# Editing a minibinder against an OB-fold protein

The starting design is a 71-residue minibinder that lies against an OB-fold domain-containing protein from Solirubrobacterales, mostly along the target's strands.

Target sequence: MEPSPAAVVAEHAAHGRLAFQRDREGRAVWPPRVGGFTWAVSAGRGAVYASTTARPRGEEPYDVSLIDLDEGFRIMSRVVGAPVAIGTRVRAVWQDGLVLFEADPDRSAEVAGPSPR

Starting binder: GAYVIFEDEDGRELIVVMLGEYEGFLPPNNLELTEEEREEIEELAEEVLENPNIKEVEFLGRTWRVVELQQ

Predicted structure:
Amino acid sequence: MEPSPAAVVAEHAAHGRLAFQRDREGRAVWPPRVGGFTWAVSAGRGAVYASTTARPRGEEPYDVSLIDLDEGFRIMSRVVGAPVAIGTRVRAVWQDGLVLFEADPDRSAEVAGPSPR
Amino acid sequence: GAYVIFEDEDGRELIVVMLGEYEGFLPPNNLELTEEEREEIEELAEEVLENPNIKEVEFLGRTWRVVELQQ
């Protein structure tokens, strides 16, 4: 009996790994789903594509960011120390089994370039 | 959480996020929207998420394609 795609992602997240899928052409697939895809683990590096602050009633504001992972898929997550500029290089960090991101100290001093290819 | 990315006729993107009770907007769009305009596009995004056959919406006098969504 095969685990669901969600279960595979959760098992990897429990070990600090961000699992995603590739199709037969090697293109990244997100969100994961059943059907002829292969699993891969992201290096956890990427760039901020878009960012905002969510301000729910009765709760503290928090960051909501779309992150373009270098492997070619995009996820919604949160950047520690937000707000950050669009194009900021980030790396995965893990909190309570959830992937978050932070400015990548090896890359955060670089001038933001054009949009990622 | 869920989001929808719209693209207008000029290639400008408008990203609407749906976070349970909260909806919001993400750069890279540079649109300054009134509260009523925000409510309108948030409703359109919700309709798109509920009915993926919707490929375009009319907003601010322009046609916006649905170019990406994630639930």
């Amino acid at each position: 009996m095969e685990p669901s795609p969600a279960a595979v992602v959760a098992e990897h997240a429990a070990h600090g790994r961000l699992a995603f899928q590739r199709d037969r052409e090697g293109r990244a697939v997100w969100p994961p789903r059943v059907g002829g895809f292969t699993w891969a683990v992201s290096a956890g590096r990427g760039a901020v594509y878009a960012s905002t602050t969510a301000r729910p009633r009765g709760e503290e504001p928090y960051d909501v960011s779309l992150i373009d992972l270098d492997e070619g898929f995009r996820i919604m997550s949160r950047v520690v120390g937000a707000p950050v500029a669009i194009g900021t290089r980030v790396r995965a960090v893990w909190q309570d089994g959830l992937v978050l991101f932070e400015a990548d100290p090896d890359r955060s001093a670089e001038v933001a370039g054009p949009s990622p290819r | 959480g869920a989001y929808v990315i719209f693209e207008d006729e000029d290639g400008r993107e408008l990203i609407v996020v749906m976070l349970g009770e909260y909806e919001g907007f993400l750069p890279p769009n540079n649109l300054e929207l009134t509260e009523e305009e925000r409510e309108e596009i948030e409703e359109l995004a919700e309709e798109v998420l509920e009915n993926p056959n919707i490929k375009e919406v009319e907003f601010l006098g322009r046609t916006w394609r649905v170019v990406e969504l994630q639930q």

All structures here are modelled, and all outcomes come from evaluating those models rather than from experiments.

Binder Y3, V17, L19 and L26 cover a largely nonpolar patch that includes target V64, L66 and M76. Binder E13 hydrogen-bonds to target Y49, E68 forms a salt bridge with target R74, and Q70 hydrogen-bonds to target W30 and the R74 backbone.

Each trial edits the parent sequence, the best binder so far, and is compared with it.

## Trial 1: L to V at position 19, L to F at 49, V to K at 67

What do two strand edits and a helix edit do together?

Prediction: The design ranks better and becomes the parent sequence. In strand 2, binder V19 keeps leucine's contact with target V64 and adds target Y62, while binder Y3 gains target R74. Positions 49 and 67 make no lasting contact before or after. Valine suits strands, but no single edit can take the credit.

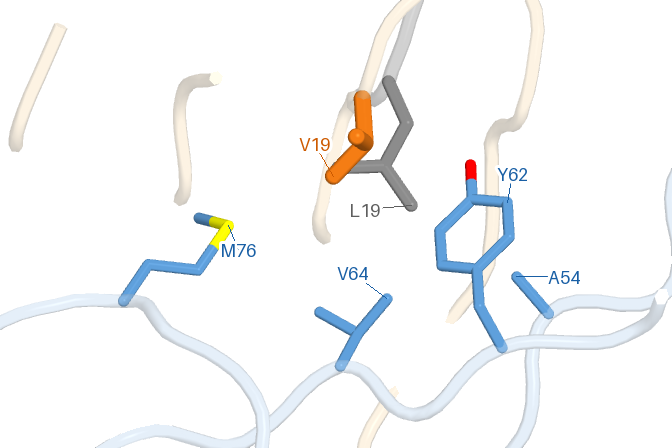
L to V at position 19 near target A54, Y62, V64 and M76, with the old side chain gray, the new one orange and target residues blue. Dashes in these pictures mark polar contacts in a single prediction; the description keeps to bonds found in a majority of the models.

## Trial 2: P to G at position 52

Does a more flexible loop matter?

Prediction: Predicted affinity is about the same, and the parent sequence stays. Neither residue consistently reaches the target, which probably explains the indifference.

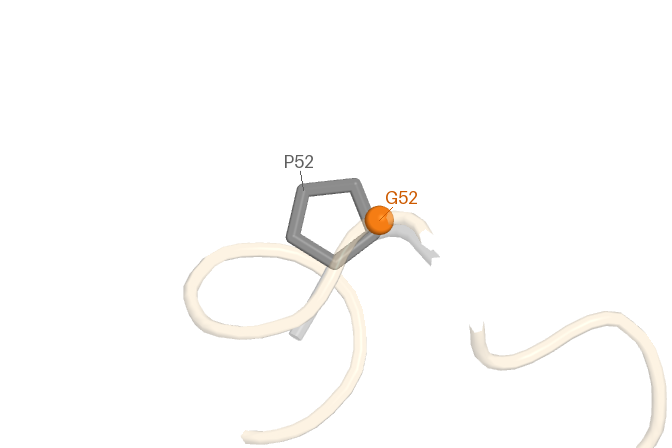
P to G at position 52, with no target residue near enough to draw.

## Trial 3: E to Y at position 68

How does an aromatic ring compare with an acid in strand 5?

Prediction: Predicted affinity falls sharply. The salt bridge to target R74 disappears, the tyrosine rests against target R117, and the binder shifts, losing packing on target Y49, A50 and A54. The charge pair may help hold the binder in place.

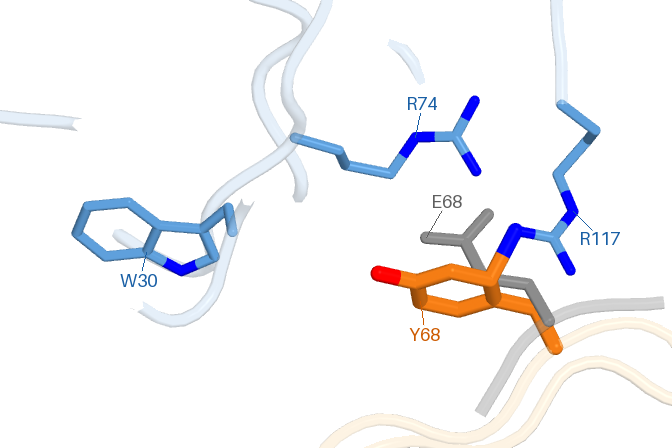
E to Y at position 68, with target W30, R74 and R117.

## Trial 4: P to K at position 28

What follows when a loop proline becomes lysine?

Prediction: The edit is expected to help and is carried forward. Proline only grazes target Y49 and I86, whereas lysine packs against Y49. Its long carbon chain can plausibly lie along the ring while its charge stays exposed.

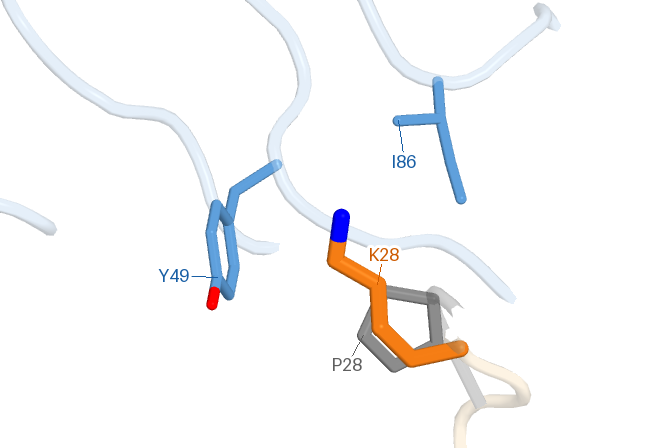
P to K at position 28, with target Y49 and I86.

## Trial 5: Q to L at position 70

What does a nonpolar side chain do in strand 5?

Prediction: Predicted affinity decreases. Leucine still touches target P31, but cannot make glutamine's hydrogen bonds to target W30 and the R74 backbone, the likely cost.

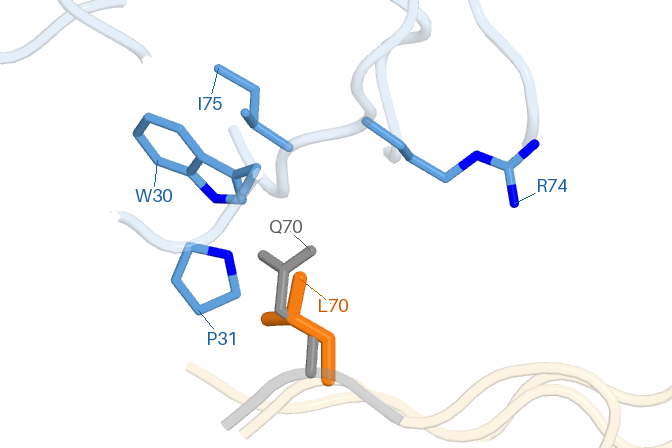
Q to L at position 70, with target W30, P31, R74 and I75.

## Trial 6: F to Y at position 25, E to Y at 68

How do two new tyrosines fare?

Prediction: The design ranks far worse. Either ring at position 25 just brushes target T52. Binder Y68 loses the salt bridge, and nearby Q70 loses both hydrogen bonds. Given trial 3, position 68 is the likelier cause.

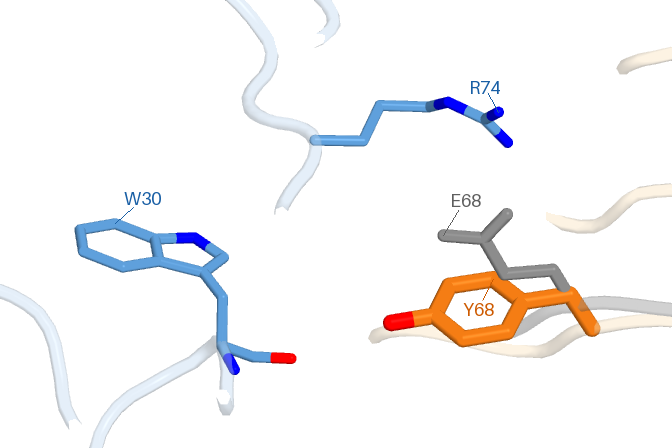
E to Y at position 68, with target W30 and R74.

## Trial 7: I to V at position 15, E to Q at 68

What comes of trimming one side chain and neutralizing another?

Prediction: Predicted affinity is lower. In strand 2, isoleucine packs against target Y49 and L66, which the shorter valine hardly reaches. Binder Q68 hydrogen-bonds to target R74 without the charge attraction, and binder Q70 loses its hydrogen bonds. Either edit could be responsible.

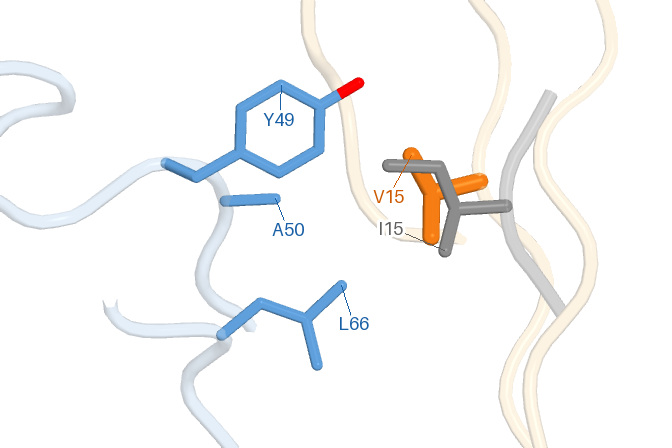
I to V at position 15, with target Y49, A50 and L66.

## Trial 8: A to N at position 2, Y to F at 3

How does the design respond to neighboring edits in strand 1?

Prediction: The pair is expected to hurt. Position 2 stays at the fringe of target M76. Binder F3 keeps target L66 and R74 and adds M76, while binder L26 loses L66. These contacts do not single out a cause.

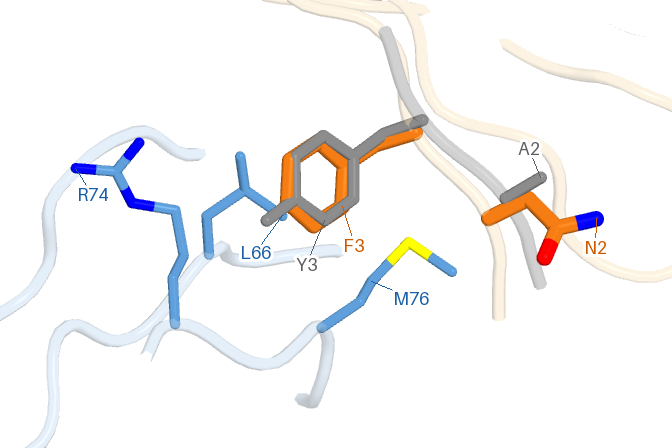
Y to F at position 3 and A to N at 2, with target L66, R74 and M76.

## Trial 9: E to M at position 13, V to I at 17, E to D at 68

What happens when two acids and a valine change?

Prediction: Predicted affinity falls. Binder M13 gives up the hydrogen bond to target Y49, a plausible cost. Binder I17 covers target V64 and M76 as valine does, and D68 keeps the salt bridge, though binder I15 loses target L66. The edits' separate effects are unresolved.

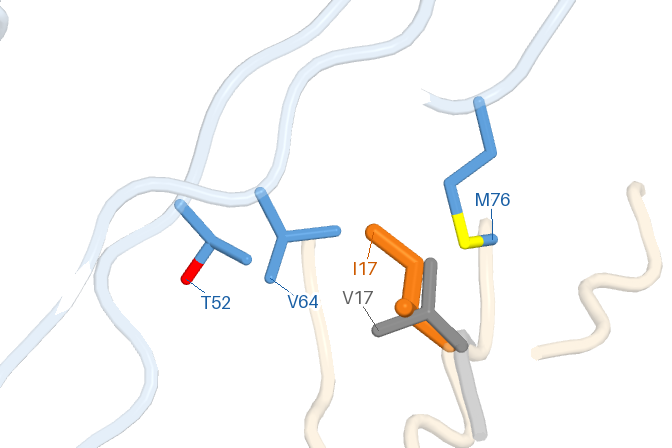
V to I at position 17, with target T52, V64 and M76.

## Trial 10: A to D at position 2, V to T at 19

What is the effect of making two strand positions polar?

Prediction: The design ranks worse. Binder T19 keeps target V64 and hydrogen-bonds to target Y62, but loses valine's packing on target M76. Binder D2 remains peripheral, and binder E21 comes near the like-charged target E59. Lost nonpolar contact or repulsion may outweigh the new bond.

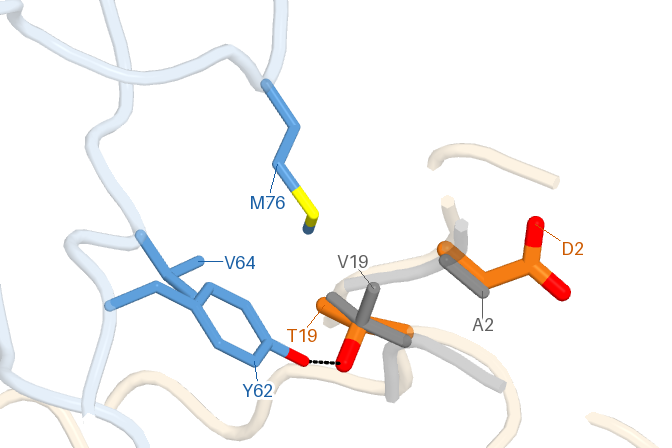
V to T at position 19 and A to D at 2, with target Y62, V64 and M76.

## Trial 11: Y to W at position 3

How does a larger ring fare in strand 1?

Prediction: Predicted affinity decreases. Tryptophan adds target I75 and M76 to tyrosine's contacts, but binder L26 loses target L66 and binder Q70 loses both hydrogen bonds. The extra bulk seems to unsettle other parts of the interface.

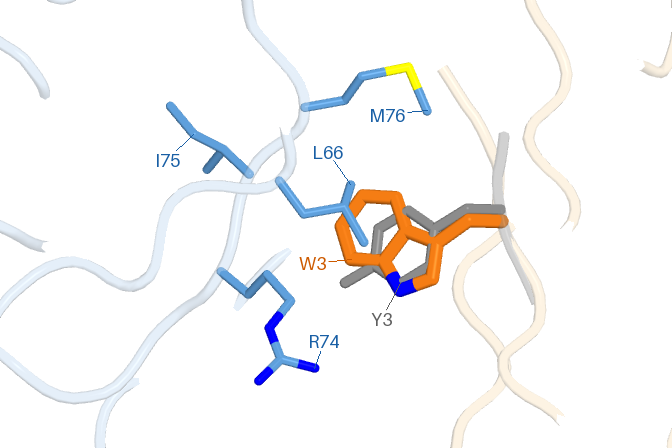
Y to W at position 3, with target L66, R74, I75 and M76.

## Trial 12: Y to V at position 3, K to Y at 67, Q to L at 70

What results from editing strands 1 and 5 together?

Prediction: The design ranks far worse, and its placement is too uncertain to read contacts from. It lacks both the ring that covers target L66 and R74 and the amide that bonds to target W30. Leucine at 70 already ranks worse alone, but the other edits' shares are unknown.

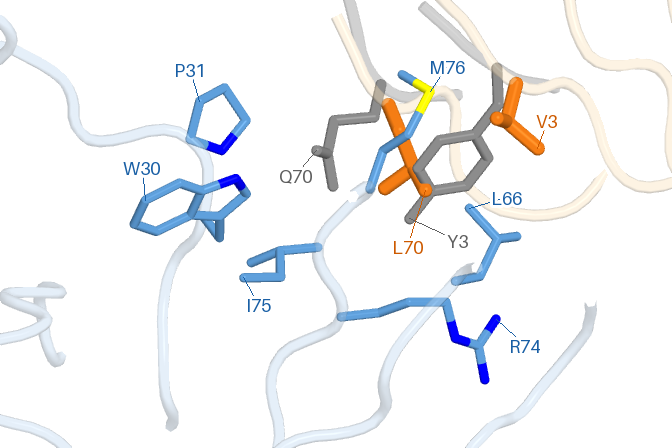
Q to L at position 70 and Y to V at 3, with target W30, P31, L66, R74, I75 and M76.

## Trial 13: L to N at position 26, E to R at 68

What do a new amide and a reversed charge do?

Prediction: Predicted affinity is much lower, and the binder shifts. In strand 3, leucine spans target A50, S51, T52 and L66, while asparagine only skims S51 and T52. Binder R68 has no stable partner and would presumably repel target R74. Both losses may contribute.

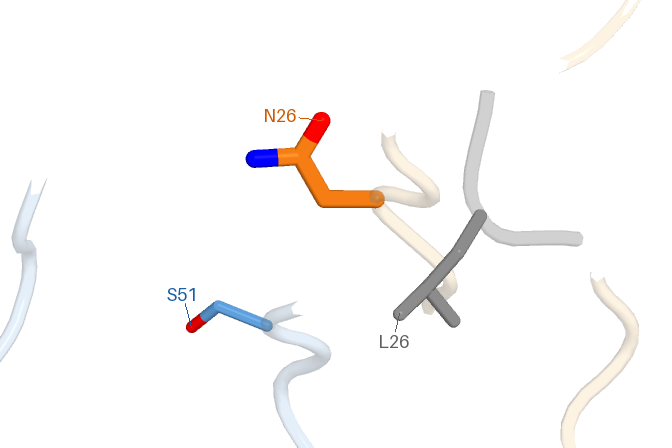
L to N at position 26 near target S51, with the old binder superimposed on the new pose.

## Trial 14: P to A at position 27

Does this loop proline matter?

Prediction: The design ranks about the same, so the parent sequence stays. Proline's faint contacts with target S51, T52 and I86 vanish, and binder L26 loses target L66, at no evident cost.

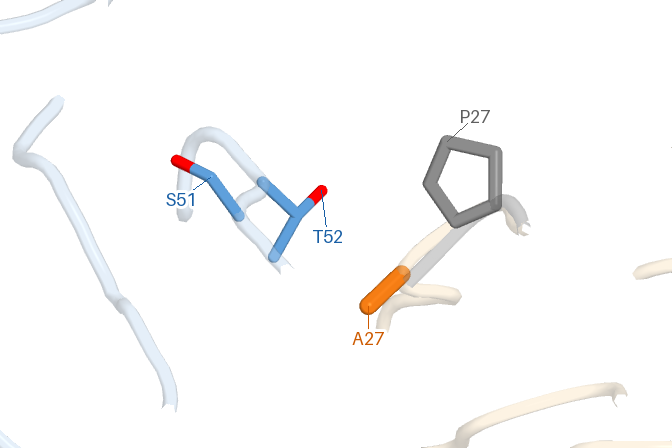
P to A at position 27, with target S51 and T52.

## Trial 15: I to L at position 15, Y to M at 22, F to Y at 25

How do these edits across strands 2 and 3 turn out?

Prediction: Predicted affinity falls steeply. Binder L15 keeps target L66 but loses target Y49, as does binder K28. Methionine at 22 abandons the ring's packing on target A54, and position 25 remains marginal. Thinner packing at several sites may explain the drop.

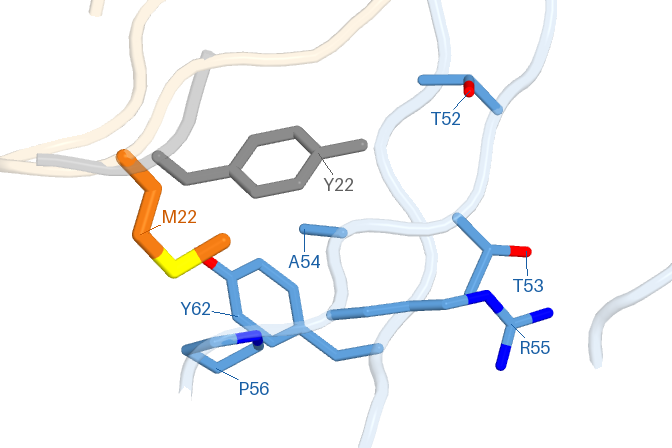
Y to M at position 22, with target T52, T53, A54, R55, P56 and Y62.

## Trial 16: Y to F at position 3, E to K at 23

What happens when a hydroxyl goes and a strand 3 charge flips?

Prediction: Predicted affinity rises, giving a new parent sequence. Binder F3 adds target M76 to L66 and R74, and a plain ring suits such nonpolar neighbors. Neither residue at 23 holds a target contact. Since F3 also appears in trial 8, the outcome seems to depend on the accompanying edit, and phenylalanine alone cannot be credited.

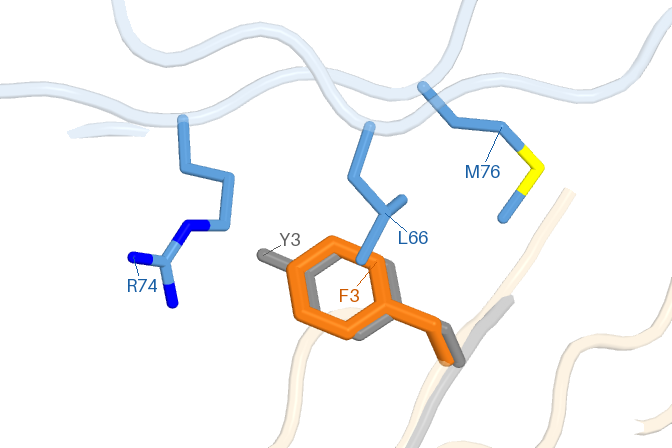
Y to F at position 3, with target L66, R74 and M76.

## Trial 17: V to M at position 19, Q to N at 71

What comes of lengthening one side chain and shortening the terminal one?

Prediction: The pair is expected to hurt. Binder M19 adds target M76 to Y62 and V64, N71 loses a faint contact with target P31, and binder Q70 loses its bond to target W30. That bond may matter more than the added packing.

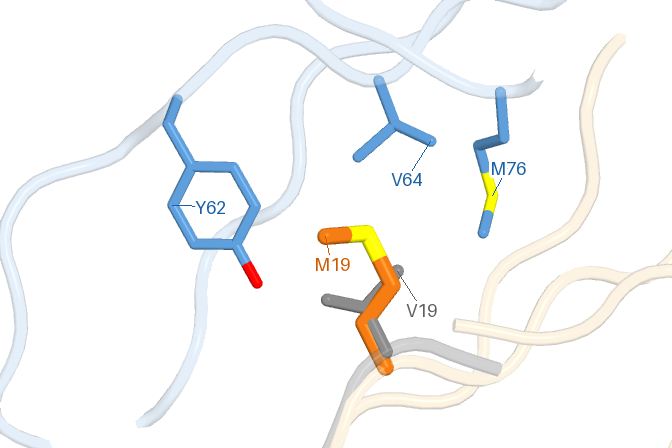
V to M at position 19, with target Y62, V64 and M76.

## The resulting design

The best design comes from trial 16 and ranks far better than the start, with a confidently modelled interface. It carries F3, V19, K23, K28, F49 and K67.

Final binder: GAFVIFEDEDGRELIVVMVGEYKGFLPKNNLELTEEEREEIEELAEEVFENPNIKEVEFLGRTWRVKELQQ

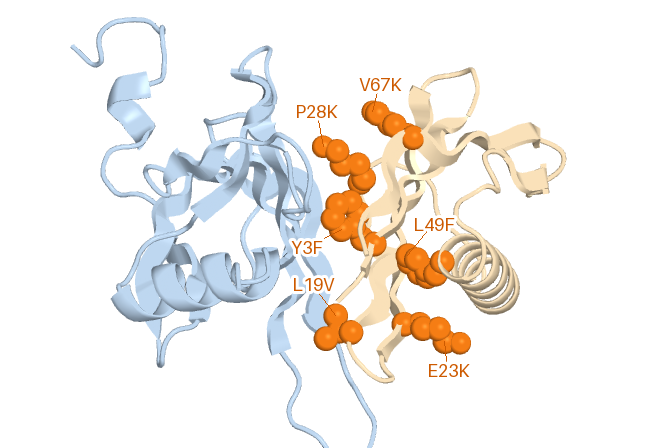
The final complex, with the target pale blue, the binder pale orange and side chains that differ from the start as orange spheres.

## What this target wants

The predictions favor nonpolar coverage of the target's strands. Binder F3, V17, V19 and L26 together cover target Y62, V64, L66 and M76, while binder Y22 lays a ring against target A54. Target Y49 takes packing from binder I15 and a hydrogen bond from E13. Binder K28 both packs against it and bonds to its backbone.

The clearest polar preferences are an acid at binder position 68, facing target R74, and glutamine at 70, bonding to target W30 and the R74 backbone. Binder positions 27 and 52 tolerate the small residues tried.

The predictions disfavor tyrosine at 68, leucine at 70 and tryptophan at 3. With less certainty, because the edits come in combination, they also disfavor a positive charge at 68 and polar residues at 19 or 26. Added contacts do not reliably raise predicted affinity when existing ones are lost.